The target is a DUF2087 domain-containing protein from Dermacoccaceae, or possibly one domain of it. The site is largely helical, with adjoining loops and a short stretch of strand.

Target sequence: MTTPLERIVRREPRLATFVHDGRLTRIPRRPAVAAKLYAATAAELTPEVTMSETEINNLLRPIWSDVSTLRRALVDHGHLRRSADGSRYERSDSTGG

The binder is an antibody Fv, starting from: VH: EVQLLESGGDLIQPGGSLRLSCAASGVTISDYLMSWVRQAPGKGLEWVSIIYRSGRTYYADSVKGRFTISRDNSKNTLYLQMHSLRAEDTAVYYCARVNTLLVLDVWGKGTTVTVSS VL: DIVMTQSPSFLSASVGDRVTITCRASQGILNFLAWYQQKPGKAPKLLIQAANKLQSGVPSRFSGSGSGTEFTLTISSLQPEDFATYYCQQYDDYPFTFGQGTKVEIK

Predicted starting complex, target first:
Amino acid sequence: MTTPLERIVRREPRLATFVHDGRLTRIPRRPAVAAKLYAATAAELTPEVTMSETEINNLLRPIWSDVSTLRRALVDHGHLRRSADGSRYERSDSTGG
Amino acid sequence: EVQLLESGGDLIQPGGSLRLSCAASGVTISDYLMSWVRQAPGKGLEWVSIIYRSGRTYYADSVKGRFTISRDNSKNTLYLQMHSLRAEDTAVYYCARVNTLLVLDVWGKGTTVTVSS
Amino acid sequence: DIVMTQSPSFLSASVGDRVTITCRASQGILNFLAWYQQKPGKAPKLLIQAANKLQSGVPSRFSGSGSGTEFTLTISSLQPEDFATYYCQQYDDYPFTFGQGTKVEIK
């Protein structure tokens, strides 16, 4: 059985240097490497499903312990849309239009 | 269908200020990162600035402290506020949409800024 | 800043020719390299991202290769609409610098 992080690294092998004992040790500092992490993380989310903040946090927690930072980065990089009141999230993608 | 239309380019004296606008249609710019790139007459492309959805920004050293990138989501418009203009700022200024991998996938038509005495 | 150097700066070619443009980075940028085409009086257009991934709607005669510090854009059979200036851009680290451009003109 594969974890979300194992699937992310299989998809983006260059991220392996940031993984130790099955855990992400830090967010990459170089912009394009970080963008790859966020894209690979977003690929683990179900498309066309609206989720609560708690549901998103539970999906992200196996990937990075500072869940709120990761969630905000996914929004900031255009992978998640957040409702005006902040209660709901959905995955953004180029085919969803 | 996605269109970016720059405006606000003008002839201005050194030391002056100017605000460029980029009106978007067919896309909601609050969903994307946005960028400015410029091109001096007869010269190549020069990256100027980027803005993230959170408002986080980065600038080329040549404009840092003089230019400010911003957006007004209610008007679906990106801005470049320019101060302390110099002759070397003379260029066509393009706005561009930035995709999730940080590449400029949609470009506007450009607006011309000329800084001359 | 990561300096991007294109060669040649200028290229004269005939319709049907195979054209190769080289882009060299001053440090390793993995595959974080894009290619753009700009025709006179027009805005640039994205051709390739991630060194070798063709954008939708770009003709298959365009291809990209390379990683690390050396990259190529190849046009397998030059067409009349391909006479333009081509720019590489690295997006590995800020500022996201462009090469100086390669102008492709008819012979």

H: and L: mark heavy- and light-chain residues, numbered sequentially along each chain, and unprefixed residues belong to the target. Each mutant is made from and compared with the baseline, the best design so far. All structures and changes in binding here come from computation, not experiment.

## Mutant 1

H:Arg53 in CDR-H2 hydrogen-bonds to the backbone of Val75 and Leu80 and lies against Val75 and Asp76. What follows from changing H:arginine 53 to tryptophan?

Prediction: Binding is predicted to be far weaker, so the baseline stays. No reliable bound structure emerges. A rigid indole probably cannot reproduce the backbone hydrogen bonds of arginine's long, flexible side chain.

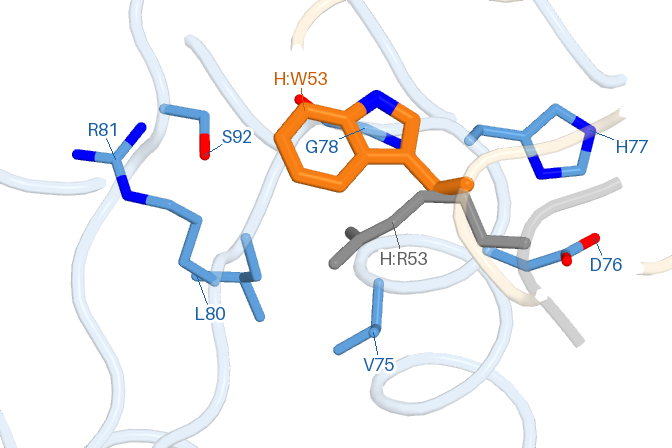
H:arginine 53 to tryptophan near Val75, Asp76 and Leu80, with the old side chain gray, the new one orange and target residues blue. The close-ups each come from a single predicted structure, whose polar contacts are dashed; a bond that most other predictions lack is treated as absent in the text.

## Mutant 2

H:Leu102 in CDR-H3 rests against Pro31 and Ala35. How does H:leucine 102 to glutamate fare?

Prediction: The mutation is predicted to impair binding severely and is dropped. Its pose is uncertain, but pressing a carboxylate against nonpolar residues would cost it water without supplying a polar partner.

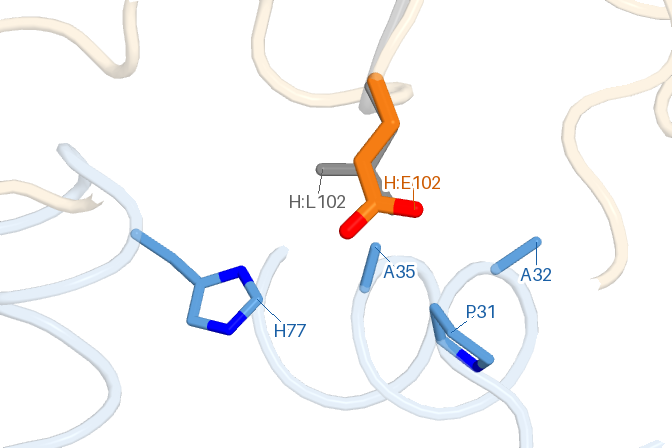
H:leucine 102 to glutamate, overlaid on the baseline pose near Pro31 and Ala35.

## Mutant 3

H:Tyr52 in CDR-H2 lies against Asp76 and His77. What happens on changing H:tyrosine 52 to phenylalanine?

Prediction: Predicted binding is about the same, and tyrosine stays. Phenylalanine keeps both contacts, suggesting that the hydroxyl adds little. New contacts elsewhere, including an H:Asp31 salt bridge to Arg81, bring no net gain.

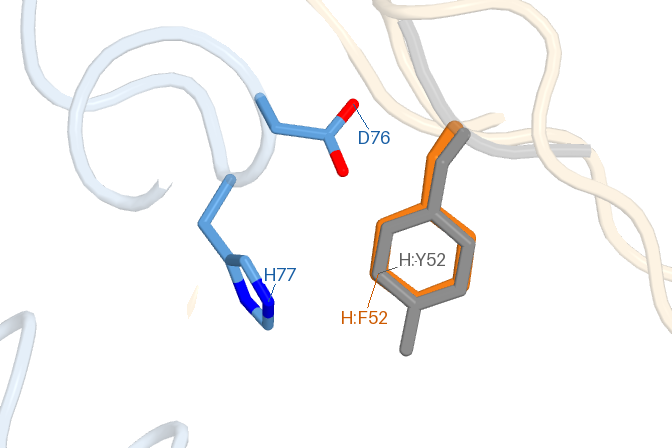
H:tyrosine 52 to phenylalanine beside Asp76 and His77.

## Mutant 4

L:Leu30 in CDR-L1 contacts Arg14. What is the effect of L:leucine 30 to valine?

Prediction: Little change in binding is predicted, and leucine is retained. Valine still reaches Arg14, so a shorter nonpolar side chain seems sufficient.

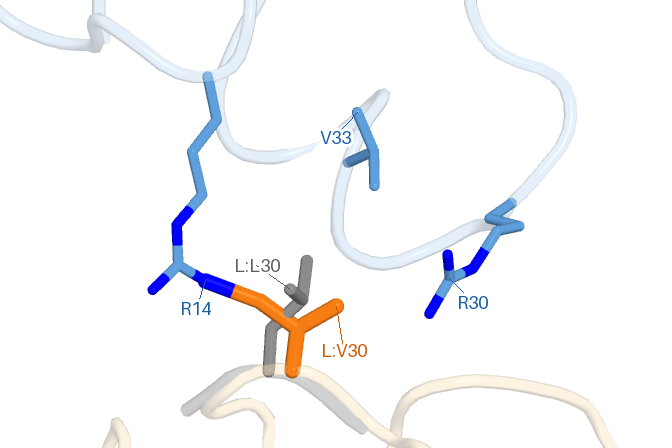
L:leucine 30 to valine with Arg14, Arg30 and Val33.

## Mutant 5

H:Arg53 donates hydrogen bonds to the backbone of Val75 and Leu80. What does H:arginine 53 to tyrosine do?

Prediction: Predicted binding is weaker, and arginine stays. Tyrosine still lies against Val75 and Asp76, and its main chain hydrogen-bonds to Asp76, but the bonds to Val75 and Leu80 disappear. Both aromatic results suggest that a ring is a poor substitute for arginine's hydrogen bonding.

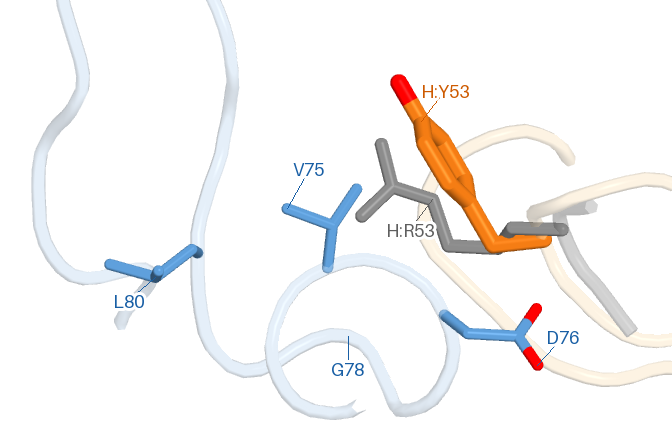
H:arginine 53 to tyrosine among Val75, Asp76, Gly78 and Leu80.

## Mutant 6

H:Asp31 in CDR-H1 only grazes Gly78 and Arg81. How does binding respond to H:aspartate 31 to valine?

Prediction: Predicted binding is essentially unchanged, as is the baseline. Valine just brushes Gly78, while H:Leu101 gains contact with Lys36. The aspartate apparently contributes little at this stage.

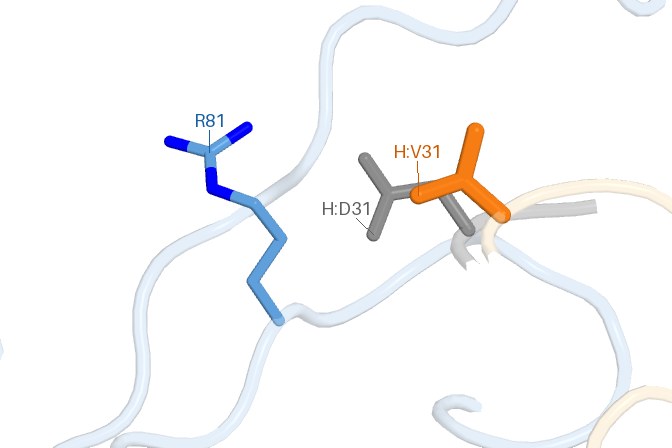
H:aspartate 31 to valine near Arg81.

## Mutant 7

L:Asn31 in CDR-L1 has no consistent contact with the target. What comes of L:asparagine 31 to glutamine?

Prediction: The mutation is predicted to leave binding about level and is not kept. Glutamine hydrogen-bonds to Arg14, and H:Asp31 pairs with Arg81. The neutral hydrogen bond may merely replace one with water.

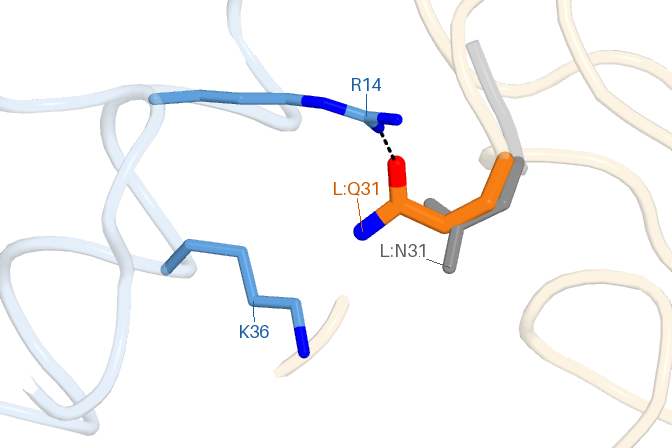
L:asparagine 31 to glutamine with Arg14 and Lys36.

## Mutant 8

H:Leu104 in CDR-H3 makes no lasting target contact. What happens with H:leucine 104 to methionine?

Prediction: The mutation is predicted to improve binding, and this mutant becomes the baseline. Methionine also stays clear of the target, although the salt bridge between H:Asp31 and Arg81 appears. That bridge also arises in mutants with no gain, so the contacts do not explain the result. An indirect effect on loop shape is possible.

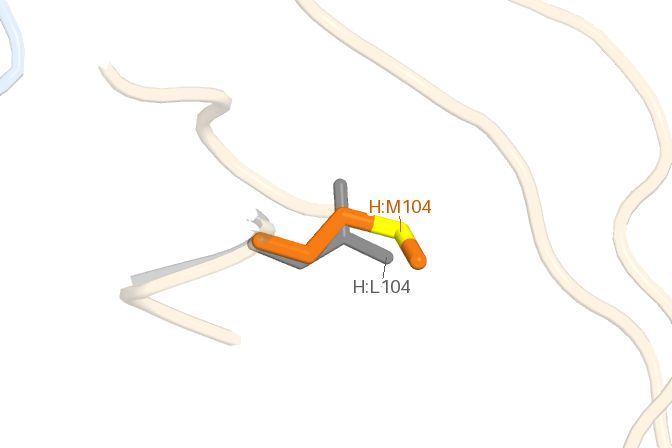
H:leucine 104 to methionine, with no target residue close enough to draw.

## Mutant 9

H:Leu33 in CDR-H1 sits against His77. What follows from H:leucine 33 to tyrosine?

Prediction: Predicted binding is much weaker, and the mutant is set aside. No trustworthy pose is found. The ring may be too large for the space beside His77.

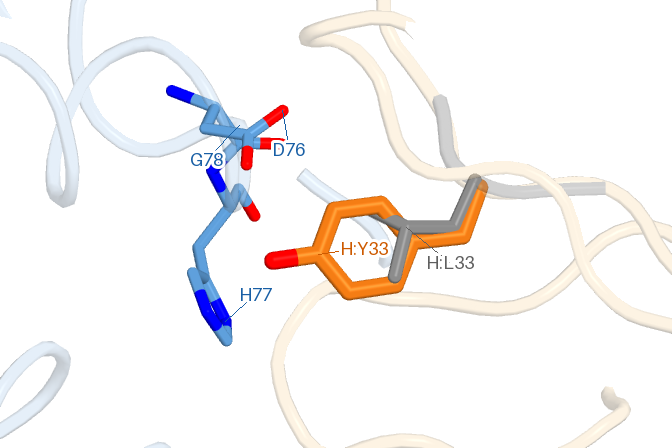
H:leucine 33 to tyrosine, overlaid on the baseline pose near Asp76, His77 and Gly78.

## Mutant 10

L:Tyr91 in CDR-L3 makes only slight contact with Ala32 in the current baseline. How does L:tyrosine 91 to asparagine fare?

Prediction: This change is predicted to impair binding, so tyrosine remains. Asparagine grazes Ala32 too, leaving the loss unexplained by target contacts. The ring may support the antibody's neighboring loops.

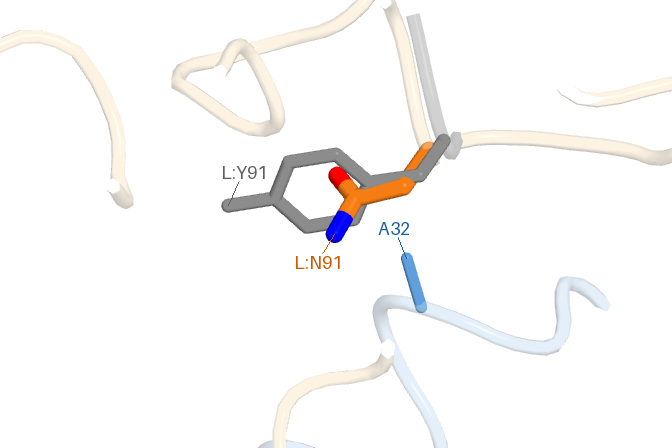
L:tyrosine 91 to asparagine beside Ala32.

## Mutant 11

H:Leu101 in CDR-H3 now rests against Lys36. What is the effect of H:leucine 101 to isoleucine?

Prediction: Weaker binding is predicted, and leucine is kept. Isoleucine loses Lys36 and only skims Ala35. Branching closer to the backbone probably puts its bulk in the wrong place to meet lysine's hydrocarbon stem.

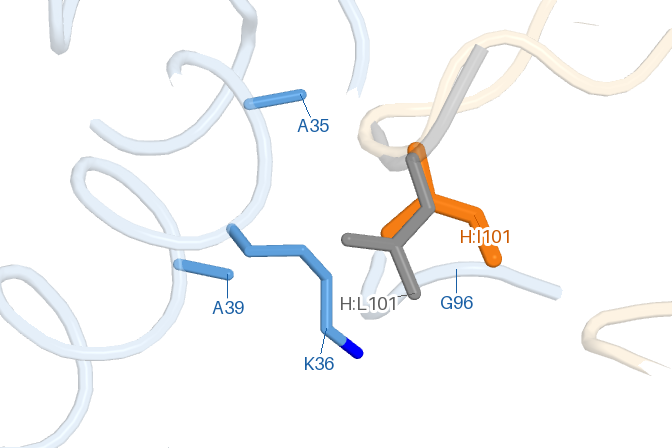
H:leucine 101 to isoleucine near Ala35, Lys36 and Ala39.

## Mutant 12

In the current baseline, L:Asn31 hydrogen-bonds to Arg14. What does L:asparagine 31 to aspartate do?

Prediction: Predicted binding is stronger, and the mutation joins H:Met104 in the baseline. The hydrogen bond becomes a salt bridge with Arg14. Aspartate is nearly the same shape as asparagine, and neutral glutamine gave no gain, so the negative charge is the likely cause.

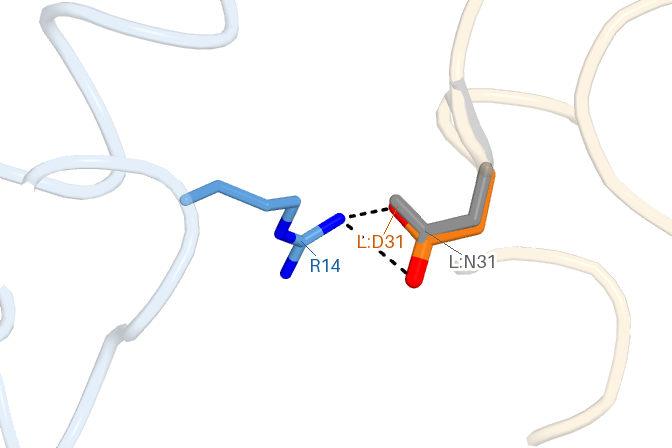
L:asparagine 31 to aspartate beside Arg14.

## Mutant 13

H:Leu33 makes its contact with His77. How does binding respond to H:leucine 33 to valine?

Prediction: The mutation is predicted to impair binding and is discarded. Valine makes only glancing contact with Asp76 and His77. It seems too short for a space that tyrosine may overfill.

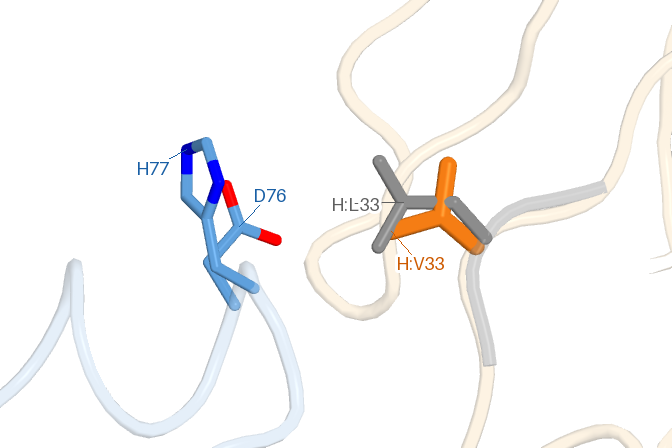
H:leucine 33 to valine near Asp76 and His77.

## Mutant 14

L:Asp92 in CDR-L3 forms a salt bridge with Arg30. What comes of L:aspartate 92 to tyrosine?

Prediction: Binding is predicted to improve, and the baseline takes on this mutation too. Tyrosine both hydrogen-bonds to Arg30 and lies against it. Neighboring L:Asp93 gives up its contact with Pro31 and takes over the salt bridge. The likely benefit is that Arg30 gains an aromatic surface while still having an acidic partner.

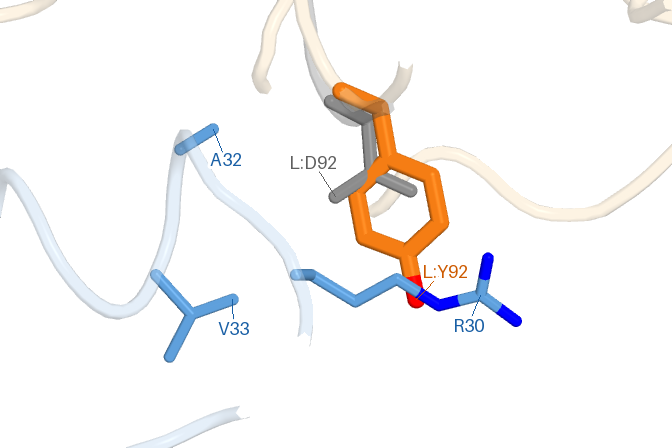
L:aspartate 92 to tyrosine with Arg30, Ala32 and Val33.

## Mutant 15

H:Ile29 in CDR-H1 has no persistent target contact. What happens with H:isoleucine 29 to leucine?

Prediction: No appreciable change in binding is predicted, so isoleucine stays. Leucine does not engage the target either, and the loop apparently accommodates both isomers.

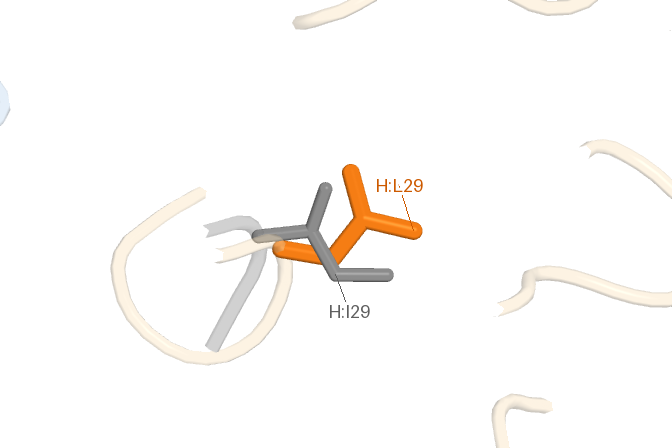
H:isoleucine 29 to leucine, with no target residue near enough to show.

## Mutant 16

H:Leu33 lies against His77. What follows from H:leucine 33 to phenylalanine?

Prediction: Predicted binding is far weaker, and leucine remains. The ring contacts Asp76 and His77, but H:Tyr52 loses His77, H:Arg53 loses its hydrogen bond to Leu80, and H:Thr100 loses Gly78. The extra bulk probably pushes this patch apart. With valine apparently too small and both aromatics too large, leucine looks like the closest fit.

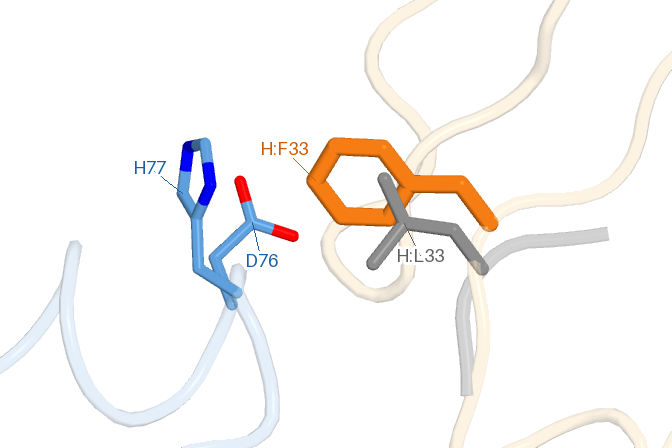
H:leucine 33 to phenylalanine beside Asp76 and His77.

## Mutant 17

H:Leu102 covers Pro31 and Ala35. How does H:leucine 102 to valine fare?

Prediction: A large loss of binding is predicted, and the baseline stands. Valine scarcely reaches either residue. L:Tyr91 settles against Ala32, but L:Tyr92 loses its hydrogen bond to Arg30. Taken with glutamate, this suggests that the position needs both nonpolar character and leucine's reach.

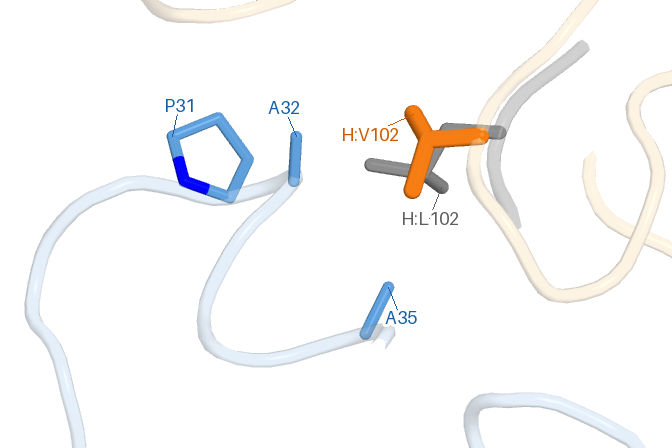
H:leucine 102 to valine near Pro31, Ala32 and Ala35.

## Mutant 18

L:Asp93 in CDR-L3 now holds the salt bridge to Arg30. What is the effect of L:aspartate 93 to serine?

Prediction: Predicted binding is weaker, so aspartate is retained. Serine only brushes Arg30 and Pro31. L:Tyr92 also loses its hydrogen bond to Arg30, though L:Tyr91 gains contact with Ala32. The acid probably both attracts the arginine and positions it for the tyrosine.

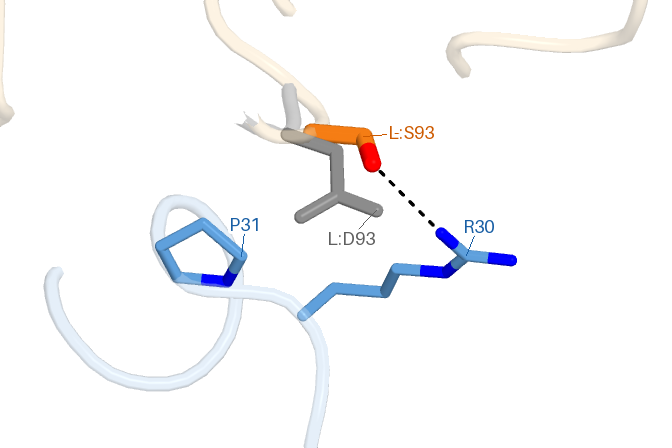
L:aspartate 93 to serine near Arg30 and Pro31.

## The resulting design

The best design is mutant 14, which combines H:leucine 104 to methionine, L:asparagine 31 to aspartate and L:aspartate 92 to tyrosine. Its predicted binding is far stronger than the starting design's, and its interface is modelled with confidence.

Final sequences: VH: EVQLLESGGDLIQPGGSLRLSCAASGVTISDYLMSWVRQAPGKGLEWVSIIYRSGRTYYADSVKGRFTISRDNSKNTLYLQMHSLRAEDTAVYYCARVNTLLVMDVWGKGTTVTVSS VL: DIVMTQSPSFLSASVGDRVTITCRASQGILDFLAWYQQKPGKAPKLLIQAANKLQSGVPSRFSGSGSGTEFTLTISSLQPEDFATYYCQQYYDYPFTFGQGTKVEIK

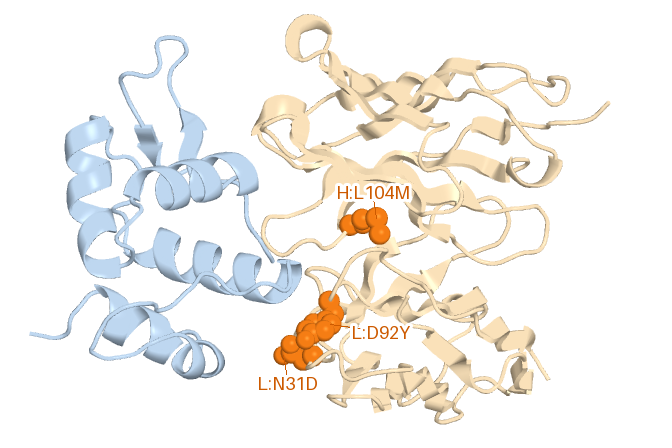
The final complex, with the target pale blue, the binder pale orange and the side chains that differ from the start as orange spheres.

## What this target wants

Along Val75 to Leu80, the predictions favor arginine at H:53 to hydrogen-bond with the target's backbone and leucine at H:33 to fit against His77. Either tyrosine or phenylalanine serves at H:52. H:Ser54 and H:Arg56 give Asp76 polar partners and H:Thr100 contacts Gly78 and His79, though none of these was varied.

On the helix from Pro31 to Lys36, the predictions favor nonpolar side chains with enough reach: leucine at H:102 over Pro31 and Ala35, and leucine at H:101 against Lys36. L:Phe32 and L:Tyr94 add aromatic contacts, also untested.

Arg14 and Arg30 are best served in the models by acids, at L:31 and L:93 respectively, with tyrosine at L:92 alongside Arg30. Methionine at H:104 and tyrosine at L:91 are also favored, for reasons the contacts leave unclear.

The predictions argue against aromatic rings at H:33 or H:53, an acid at H:102, beta-branched replacements for the leucines at H:33, H:101 and H:102, and removing the charge at L:93.